An antibody against this face of the Amorphus thiol-disulfide isomerase/thioredoxin has to satisfy two kinds of chemistry at once. Aromatic and aliphatic side chains lie beside charged and amide groups on a helix, while neighboring loops expose backbone that needs hydrogen-bond partners once water is displaced.

The target sequence is: MAAENAAGLSEVATGTLAGFTPTDKATDLSSLSFRNGAGEPVTLADFSGKTVLLNLWATWCAPCRAEMPSLDNLEDQRGSDDFQVVAVSVDTKTDGRAEKFYEETGIDDLVFFIEPTLTLFNTLKENGLAYGMPTTLLIDGNGCHVGSLNGPAEWDAPEALALVDAALAERDGTSAE

The starting Fv is: VH: EVQLQQSGPVLVKPGASVKISCKASGYTFTDKSMHWVRQSNGKSLEWIGRISPLFDTTSYKHNFKDKASLTVDKSSSTAYMELHSLTSEDSAVYYCARADLDYWGQGTTLTVSS VL: QAVVTQESALTTSPGETVTLTCRSSTGFSEFMQTPNWVQEKPDHLFTGLIAGNLERVPGVPARFSGSLIGDKAALTITGAQTEDEAIYFCALGSPQGTVFGGGTKLTVL

Backbone model:
């Protein structure tokens, strides 16, 4: 259950992830909605079967911009059929500025997502799952909330890789051997 | 117009339990979490917890985890707080407040008297 | 644990501009991590004034505005009225719950 997963994740959530808060209750977040790069609606249910690291960011958010290369590196190192970083821009202007940031920063591995109405962020905030930006949620293959970090992190640091590996091990029910 | 209507004042003896209601109107009930807050005779506000009808989840301040139980009835757009094992220290005015603390109930006075 | 600190009392006069402040031990961020402001009037009448992200609650008079000034959050009342005499609470949400300041008693004389 989520409480047992929370204990295991707390042990590896150190250093840059010291603020990571595992949930003691699994919340089904599969209905959360945003858009892909073609402007088409997607939901977290479309990622069923994958552990998802959902990240909310914006071009006007300096700490968000600072961590994006590390999220890209995490996707490069752990992206698979079982894991994906889902970084969603909450920029309300749809003039291409978030896409341009990816280009200028050399973001090569992250898939582009955007939610320009703020419905995604406001839904999370109003339900106690977000408190500012950046906000990062770890979500299991059933679309259920596993834990959160409010604020930036070095997502390619050893503790971040360990967090993802621990989350994947819990999903499969296999020991880390 | 958003309104939160709470149940009336309660006078109980120590050790009792009480259930306070908060009926919401003027918005889609499942769109917003409901907070519960108390104000003691020292004028301080103390957050008790939050319930999300959207996600069917609860969260409690650490010292209220065994004191309070939050529930909702979606069909009547009503939130409930049950308080357990009451002592005189629990005497306060209790409020429901919609997420982002934008709309508040009128308060429910709880008096626990030996 | 965050600690939210407010002035205990302030006095102003009708028509004056007054600013109430709120400081958090964990700080505030212009990146949508801002406190709520709530007004308490006599008979335990609570109303939200400023929602998170510094937005005025619908129906709240335009004389109320929320902002960040340095490391503090601020509630400014531009052209205070006698009906604004009340206690004002600052509240900050976190994963551990909502933390309220001690409240500022505003007197309008």
């Amino acid at each position: 259950m989520a409480a047992e997963n929370a204990a295991g994740l707390s042990e590896v959530a150190t250093g840059t992830l010291a603020g990571f808060t595992p949930t003691d209750k699994a919340t089904d977040l599969s209905s959360l909605s945003f858009r892909n790069g073609a402007g088409e609606p997607v939901t977290l249910a479309d990622f069923s079967g994958k552990t998802v690291l959902l990240n909310l960011w914006a071009t006007w958010c300096a700490p968000c911009r600072a961590e994006m290369p590390s999220l890209d590196n995490l996707e490069d190192q752990r992206g698979s059929d079982d894991f994906q970083v889902v970084a969603v821009s909450v920029d309300t202007k749809t003039d291409g500025r978030a896409e341009k940031f990816y280009e200028e920063t050399g973001i090569d591995d992250l898939v582009f997502f955007i939610e320009p109405t703020l419905t995604l962020f406001n839904t999370l905030k109003e339900n106690g799952l977000a408190y500012g930006m950046p906000t990062t949620l770890l979500i299991d293959g059933n679309g259920c909330h596993v834990g959160s970090l409010n604020g930036p992190a070095e997502w390619d640091a050893p503790e971040a890789l360990a967090l993802v590996d621990a989350a994947l091990a819990e999903r499969d029910g296999t020991s880390a051997e | 117009e958003v309104q939160l209507q709470q149940s009336g004042p309660v006078l109980v003896k120590p050790g009792a339990s009480v259930k306070i209601s908060c009926k919401a109107s003027g918005y889609t009930f499942t769109d917003k979490s409901m907070h519960w807050v108390r104000q003691s005779n020292g004028k301080s506000l103390e957050w008790i917890g939050r319930i999300s009808p959207l996600f069917d989840t609860t969260s409690y301040k650490h010292n209220f985890k065994d004191k309070a139980s939050l529930t909702v009835d979606k069909s009547s757009s009503t939130a409930y707080m049950e308080l357990h094992s009451l002592t005189s220290e629990d005497s306060a005015v209790y409020y429901c407040a919609r997420a982002d603390l934008d709309y508040w109930g009128q308060g429910t006075t709880l008096t626990v008297s030996s | 644990q965050a600690v939210v600190t407010q002035e205990s009392a302030l006095t102003t006069s009708p028509g004056e501009t007054v600013t109430l402040t709120c400081r958090s031990s964990t700080g505030f961020s212009e990146f949508m991590q801002t406190p709520n402001w709530v007004q308490e009037k006599p008979d335990h009448l609570f109303t939200g004034l400023i929602a998170g992200n510094l937005e005025r609650v619908p129906g709240v008079p335009a004389r109320f505005s929320g902002s960040l000034i340095g490391d503090k959050a601020a509630l400014t009342i531009t052209g205070a009225q006698t009906e604004d005499e009340a206690i004002y609470f600052c509240a900050l949400g976190s994963p551990q719950g909502t933390v309220f300041g001690g409240g500022t008693k505003l007197t309008v004389l």

Every structure and outcome here comes from computation, not from experiment. Numbering runs sequentially along each chain; binder residues carry VH or VL, and unprefixed residues are the target's.

At the outset, VH K32 forms a salt bridge with E126, and VH F55 lies against T27, L29, T123, N127 and L129. VL F31 covers W60 and P63 and pairs its backbone with that of M133, while VL Q33, S94 and P95 gather around Y131.

The first design tests VL M32S, and the prediction is strongly unfavorable. The methionine only grazes Y131 and G132, yet with serine the Fv cannot be placed reliably. Such light contacts do not explain the loss; perhaps the long nonpolar side chain supports its own loop.

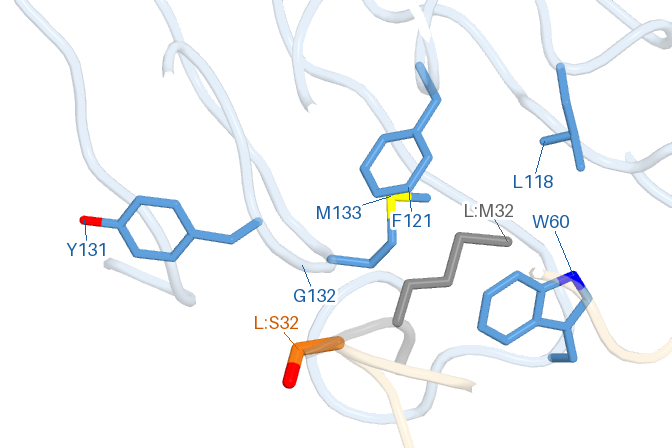
VL M32S near Y131, G132 and M133, with the old side chain gray, the new one orange and target residues blue. Throughout, dashed lines are the polar contacts of just the one model drawn; the description keeps to bonds found in a majority of the models.

Computationally, the design carrying VH R50L, VH F55M and VL M32T binds less well than the start. VH R50 only brushes N127 and G128, but VH F55 has a broad footprint that a flexible methionine may not reproduce. No dependable pose emerges, and with VL M32 also replaced, the blame cannot be assigned.

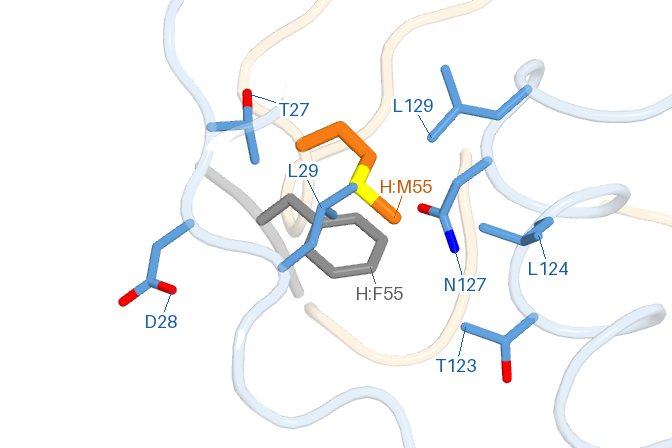
VH F55M beside T27, L29, T123, N127 and L129.

With VH T57D, the binder is expected to outbind the start. Threonine rests against T27; aspartate keeps that contact and adds a hydrogen bond. A carboxylate is a good acceptor for a threonine hydroxyl, which plausibly accounts for the gain. The change is carried forward.

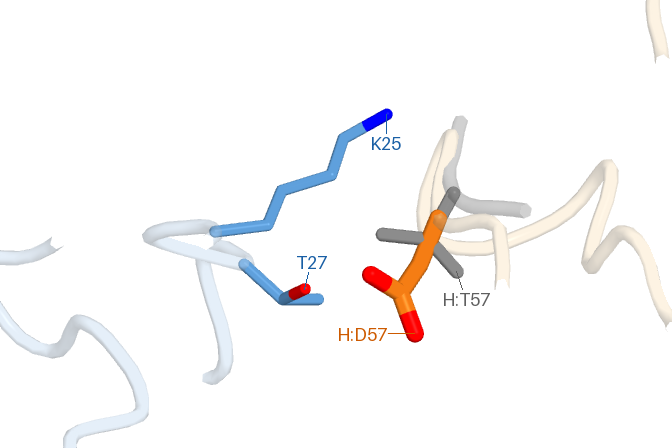
VH T57D beside K25 and T27.

For VH D31S, VH L54D and VL P95I together, the predicted effect is strongly unfavorable. Beforehand, VH D31 skims E126 and N127, VH L54 leans on N127, and VL P95 sits against Y131; afterward, the pose is too uncertain to read. Proline stiffens a loop and stacks well on aromatic rings, so its loss may matter, though it is not tested alone.

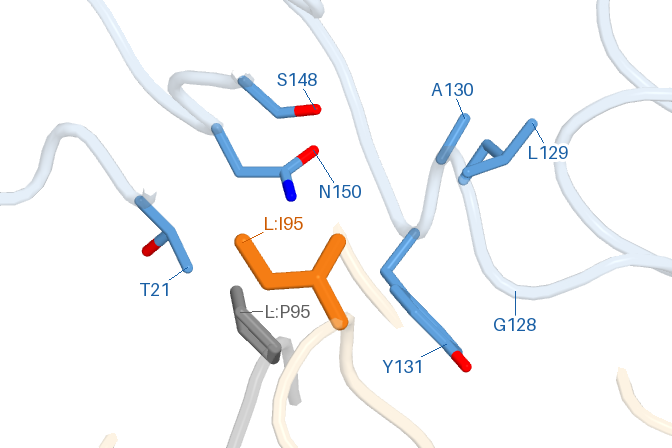
VL P95I near G128, L129, A130 and Y131.

In the model, the design carrying VH L54H and VL N53Q binds far better than the best design so far, and both changes stay. The histidine gives up the leucine's contact with N127 and finds no stable partner. Whereas VL N53 hardly reaches K125, the glutamine lies against W60, L118 and F121 and hydrogen-bonds through its backbone to N122.

The Fv also shifts. VL F31 moves onto Y131 and G132, VL M32 takes over W60, P63 and the backbone pairing with M133, and VH D100 meets K125, while CDR-H2 loses contacts along N127 to L129. Glutamine's extra methylene may let it reach the hydrophobic patch, although the histidine could also favor the move.

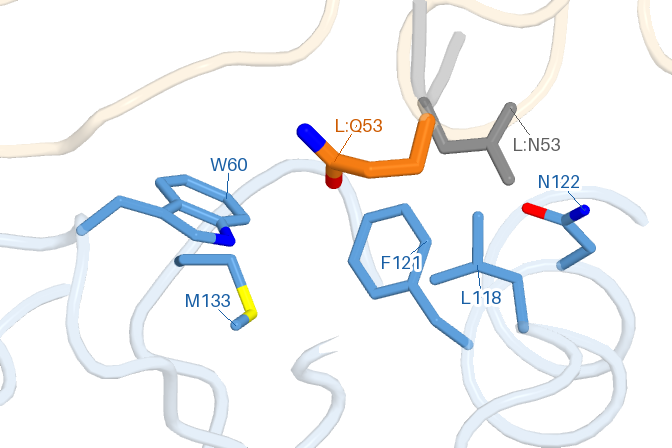
VL N53Q among W60, L118, F121 and N122, with the old binder laid onto the new pose.

With VH D31I, VL E30F and VL S94R included, the binder is predicted to fall far behind the best design so far. VH 31 remains marginal at N127, VL 94 keeps its backbone bond to Y131, and VL 30 goes from grazing P63 and P152 to lying on G132 and N150. The new ring may crowd VL F31, which loses Y131 and G132. VH D100 also slips from K125 toward the like charge of E126.

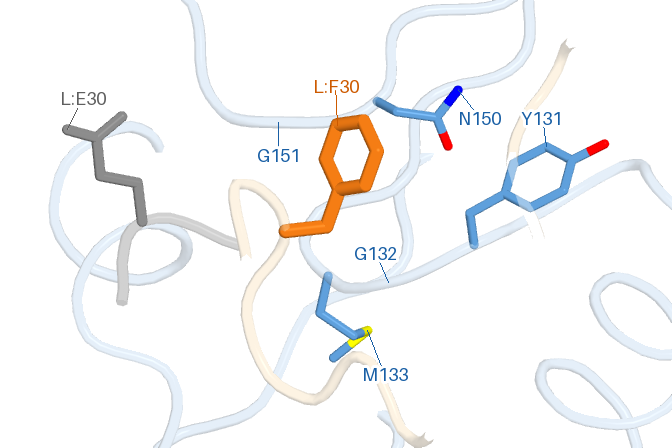
VL E30F near Y131, G132 and N150, with the old binder superimposed on the new pose.

The next design combines VH D100H, VL F31H and VL E55M, and the computed verdict is strongly unfavorable. VH H100 touches K125 and E126 but lacks the aspartate's salt bridge to K125. VL H31 trades the phenylalanine's spread over Y131 to M133, N150 and G151 for a hydrogen bond to the N150 backbone. VL M55 loses the glutamate's contact with L118 and hydrogen bond to N122. Any of these losses could contribute.

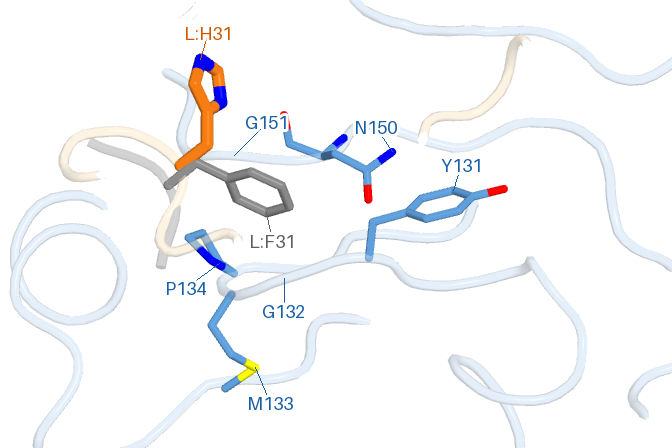
VL F31H beside Y131, G132, M133, N150 and G151.

Computationally, the binder carrying VL M32E and VL S94R binds far worse than the best design so far. VL M32 nestles against W60, C61 and P63 and pairs with the M133 backbone, whereas glutamate merely skirts Y131 to M133, probably because burying a charge on that nonpolar surface is costly. VL R94 also loses the backbone bond to Y131, so the cause may be shared.

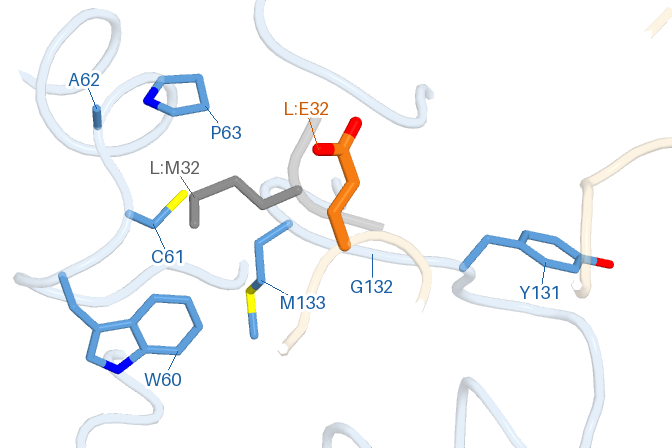
VL M32E near W60, C61, P63 and M133.

With VH S33M, VH S52T and VL Q53L, the binder is expected to outbind the best design so far, and all three are kept. VH M33 still bonds to the E126 backbone and adds packing against N127 and G128, while VH T52 loses the serine's faint touch on N127. VL L53 retains the glutamine's contacts, offering W60, L118 and F121 a wholly nonpolar partner. Elsewhere, hydrogen bonds form from VH D31 to N127 and VH R50 to Y131, as VH F55 leaves N127 and VL N36 loses its bond to K125. The methionine, the leucine or both may supply the gain.

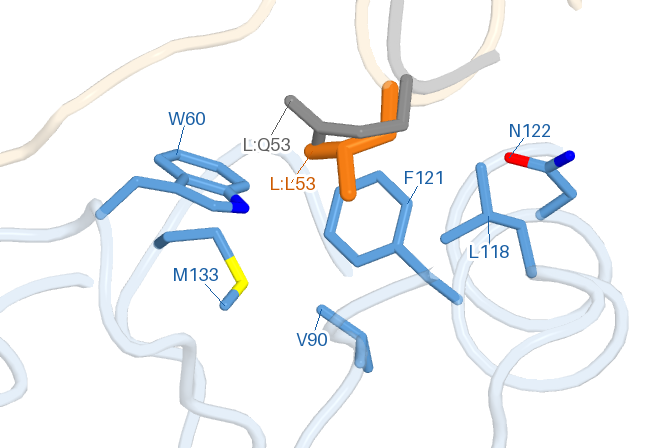
VL Q53L among W60, V90, L118, F121 and N122.

VL L53N, which restores the starting residue, is evaluated alone, and the prediction is strongly unfavorable. Asparagine leaves W60, L118 and F121, loses the backbone bond to N122 and only grazes K125. The Fv shifts, with CDR-H2 regaining N127 as VH D100 loses its packing on K125. This isolates VL 53 as important to the pose. Since glutamine also fits there, reach seems to matter alongside hydrophobicity.

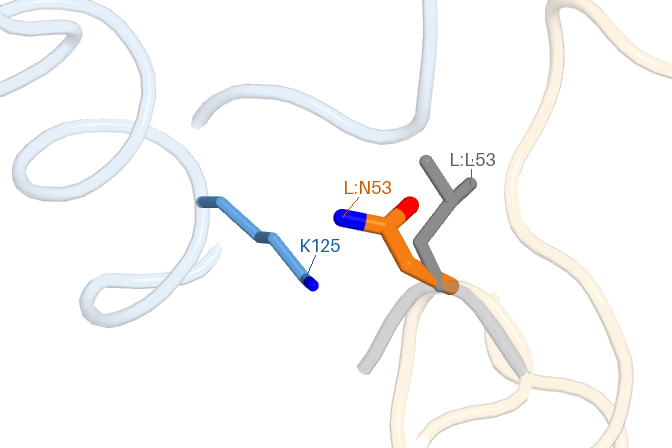
VL L53N near K125, with the old binder laid onto the new pose.

As modelled, the design carrying VH D100Y, VL E30K and VL F31Y binds much less well than the best design so far. VH Y100 lies on K125 and E126 without a salt bridge, and VL K30 loses the glutamate's already marginal contacts. In a shifted pose, VL Y31 leaves the surface around G132 and N150 for W60, C61 and P63, where VL M32 had been. Its hydroxyl may fit poorly in the phenylalanine's place, but the other changes could also drive the shift.

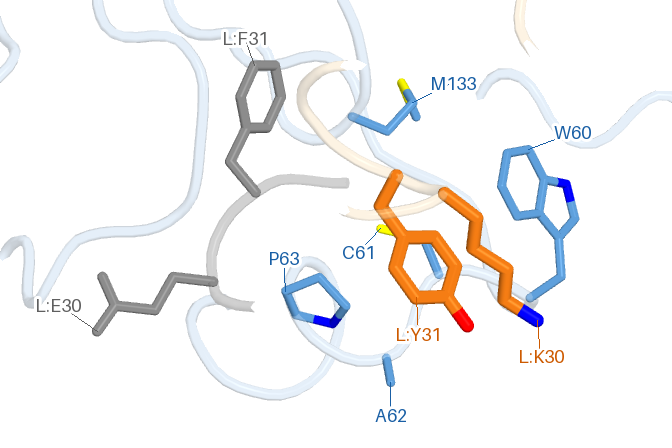
VL F31Y and VL E30K with W60, C61, P63 and M133, the old binder overlaid on the new pose.

With VH D100S and VL F31P included, the binder is predicted to underperform the best design so far. Serine forfeits the K125 salt bridge and just brushes E126. Proline keeps N150 and G151 but no longer covers Y131 to M133, and backbone bonds from VL T34 to Y131 and VL L53 to N122 disappear. Both replacements seem too small for their sites.

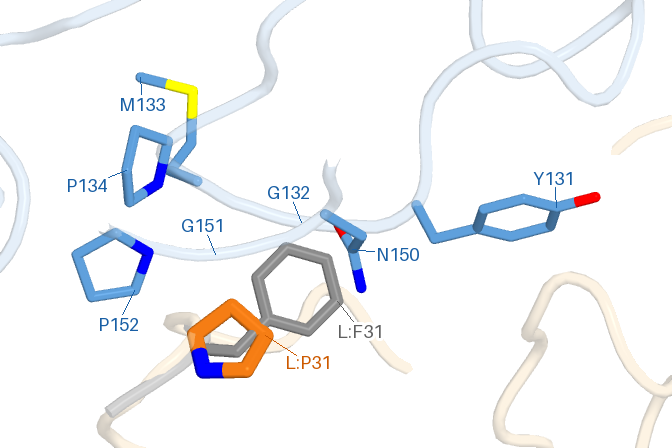
VL F31P beside Y131, M133, N150 and G151.

For VH D100L with VL G52D, the computed effect is strongly unfavorable. Leucine touches K125 and E126 but cannot pair with the lysine's charge. VL D52 rests on N122 instead of making glycine's backbone bond to K125, and VH R50 and VL T34 lose their hydrogen bonds to Y131. Stripping polar partners from K125 is a likely cost.

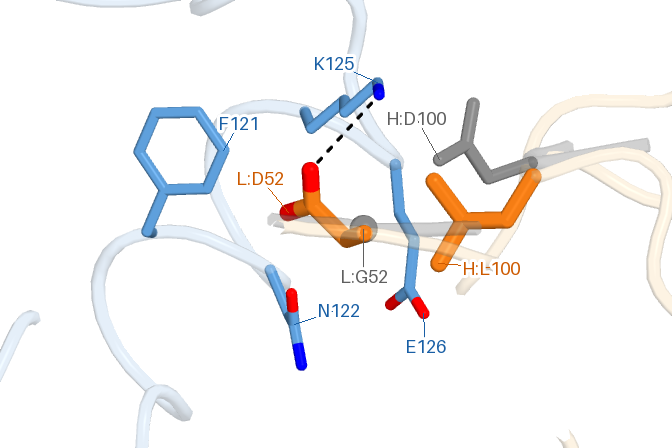
VL G52D and VH D100L around F121, N122, K125 and E126.

Computationally, the design carrying VH D57E, VL G52L and VL E55I binds far worse than the best design so far. VH 57, which now lies against K25, does so with either acid. VL L52 contacts F121 and K125 but loses the backbone bond to K125, and VL I55 keeps L118 but cannot hydrogen-bond to N122. Nonpolar contact appears to be a poor substitute for those bonds.

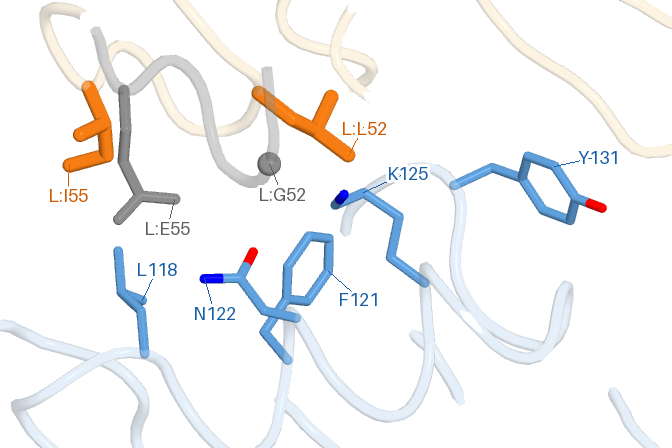
VL G52L and VL E55I beside L118, F121, N122 and K125.

The best design overall carries VH S33M, VH S52T, VH L54H, VH T57D and VL N53L. It is predicted to bind far better than the start, with a confidently modelled interface.

Its sequence is: VH: EVQLQQSGPVLVKPGASVKISCKASGYTFTDKMMHWVRQSNGKSLEWIGRITPHFDDTSYKHNFKDKASLTVDKSSSTAYMELHSLTSEDSAVYYCARADLDYWGQGTTLTVSS VL: QAVVTQESALTTSPGETVTLTCRSSTGFSEFMQTPNWVQEKPDHLFTGLIAGLLERVPGVPARFSGSLIGDKAALTITGAQTEDEAIYFCALGSPQGTVFGGGTKLTVL

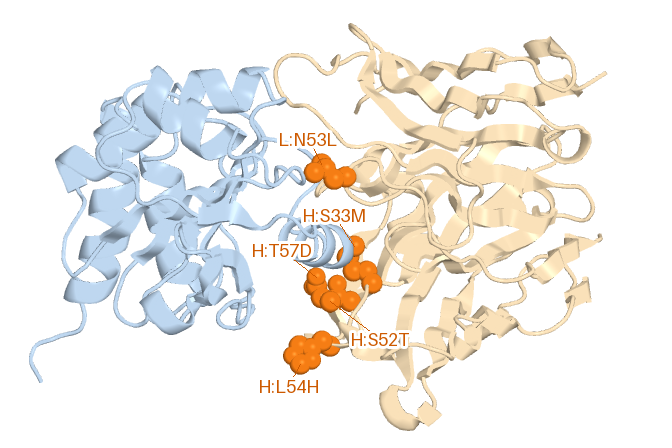
The whole final complex, with the target pale blue, the binder pale orange and side chains that differ from the start as orange spheres.

The predictions favor a binder that covers this target's nonpolar surface with the light chain: leucine at VL 53 against W60, L118 and F121, methionine at VL 32 against W60, C61 and P63, and phenylalanine at VL 31 across Y131 to M133, N150 and G151. Along the helix they favor matched polar partners, with VH D100 and VH K32 opposite K125 and E126, VL T34 and the VL G52 backbone bonding to K125, and VL E55 bonding to N122. Aspartate suits VH 57 near K25 and T27, while VH M33 on N127 and G128, and VH R50, VL S94 and VL P95 around Y131, complete the interface.

The clearest things to avoid are short polar side chains at VL 32 and VL 53, each tested alone. On the less direct evidence of combined changes, the predictions also disfavor a charge at VL 32, any side chain at VL 52, replacing VL F31, and removing the acids at VH 100 and VL 55.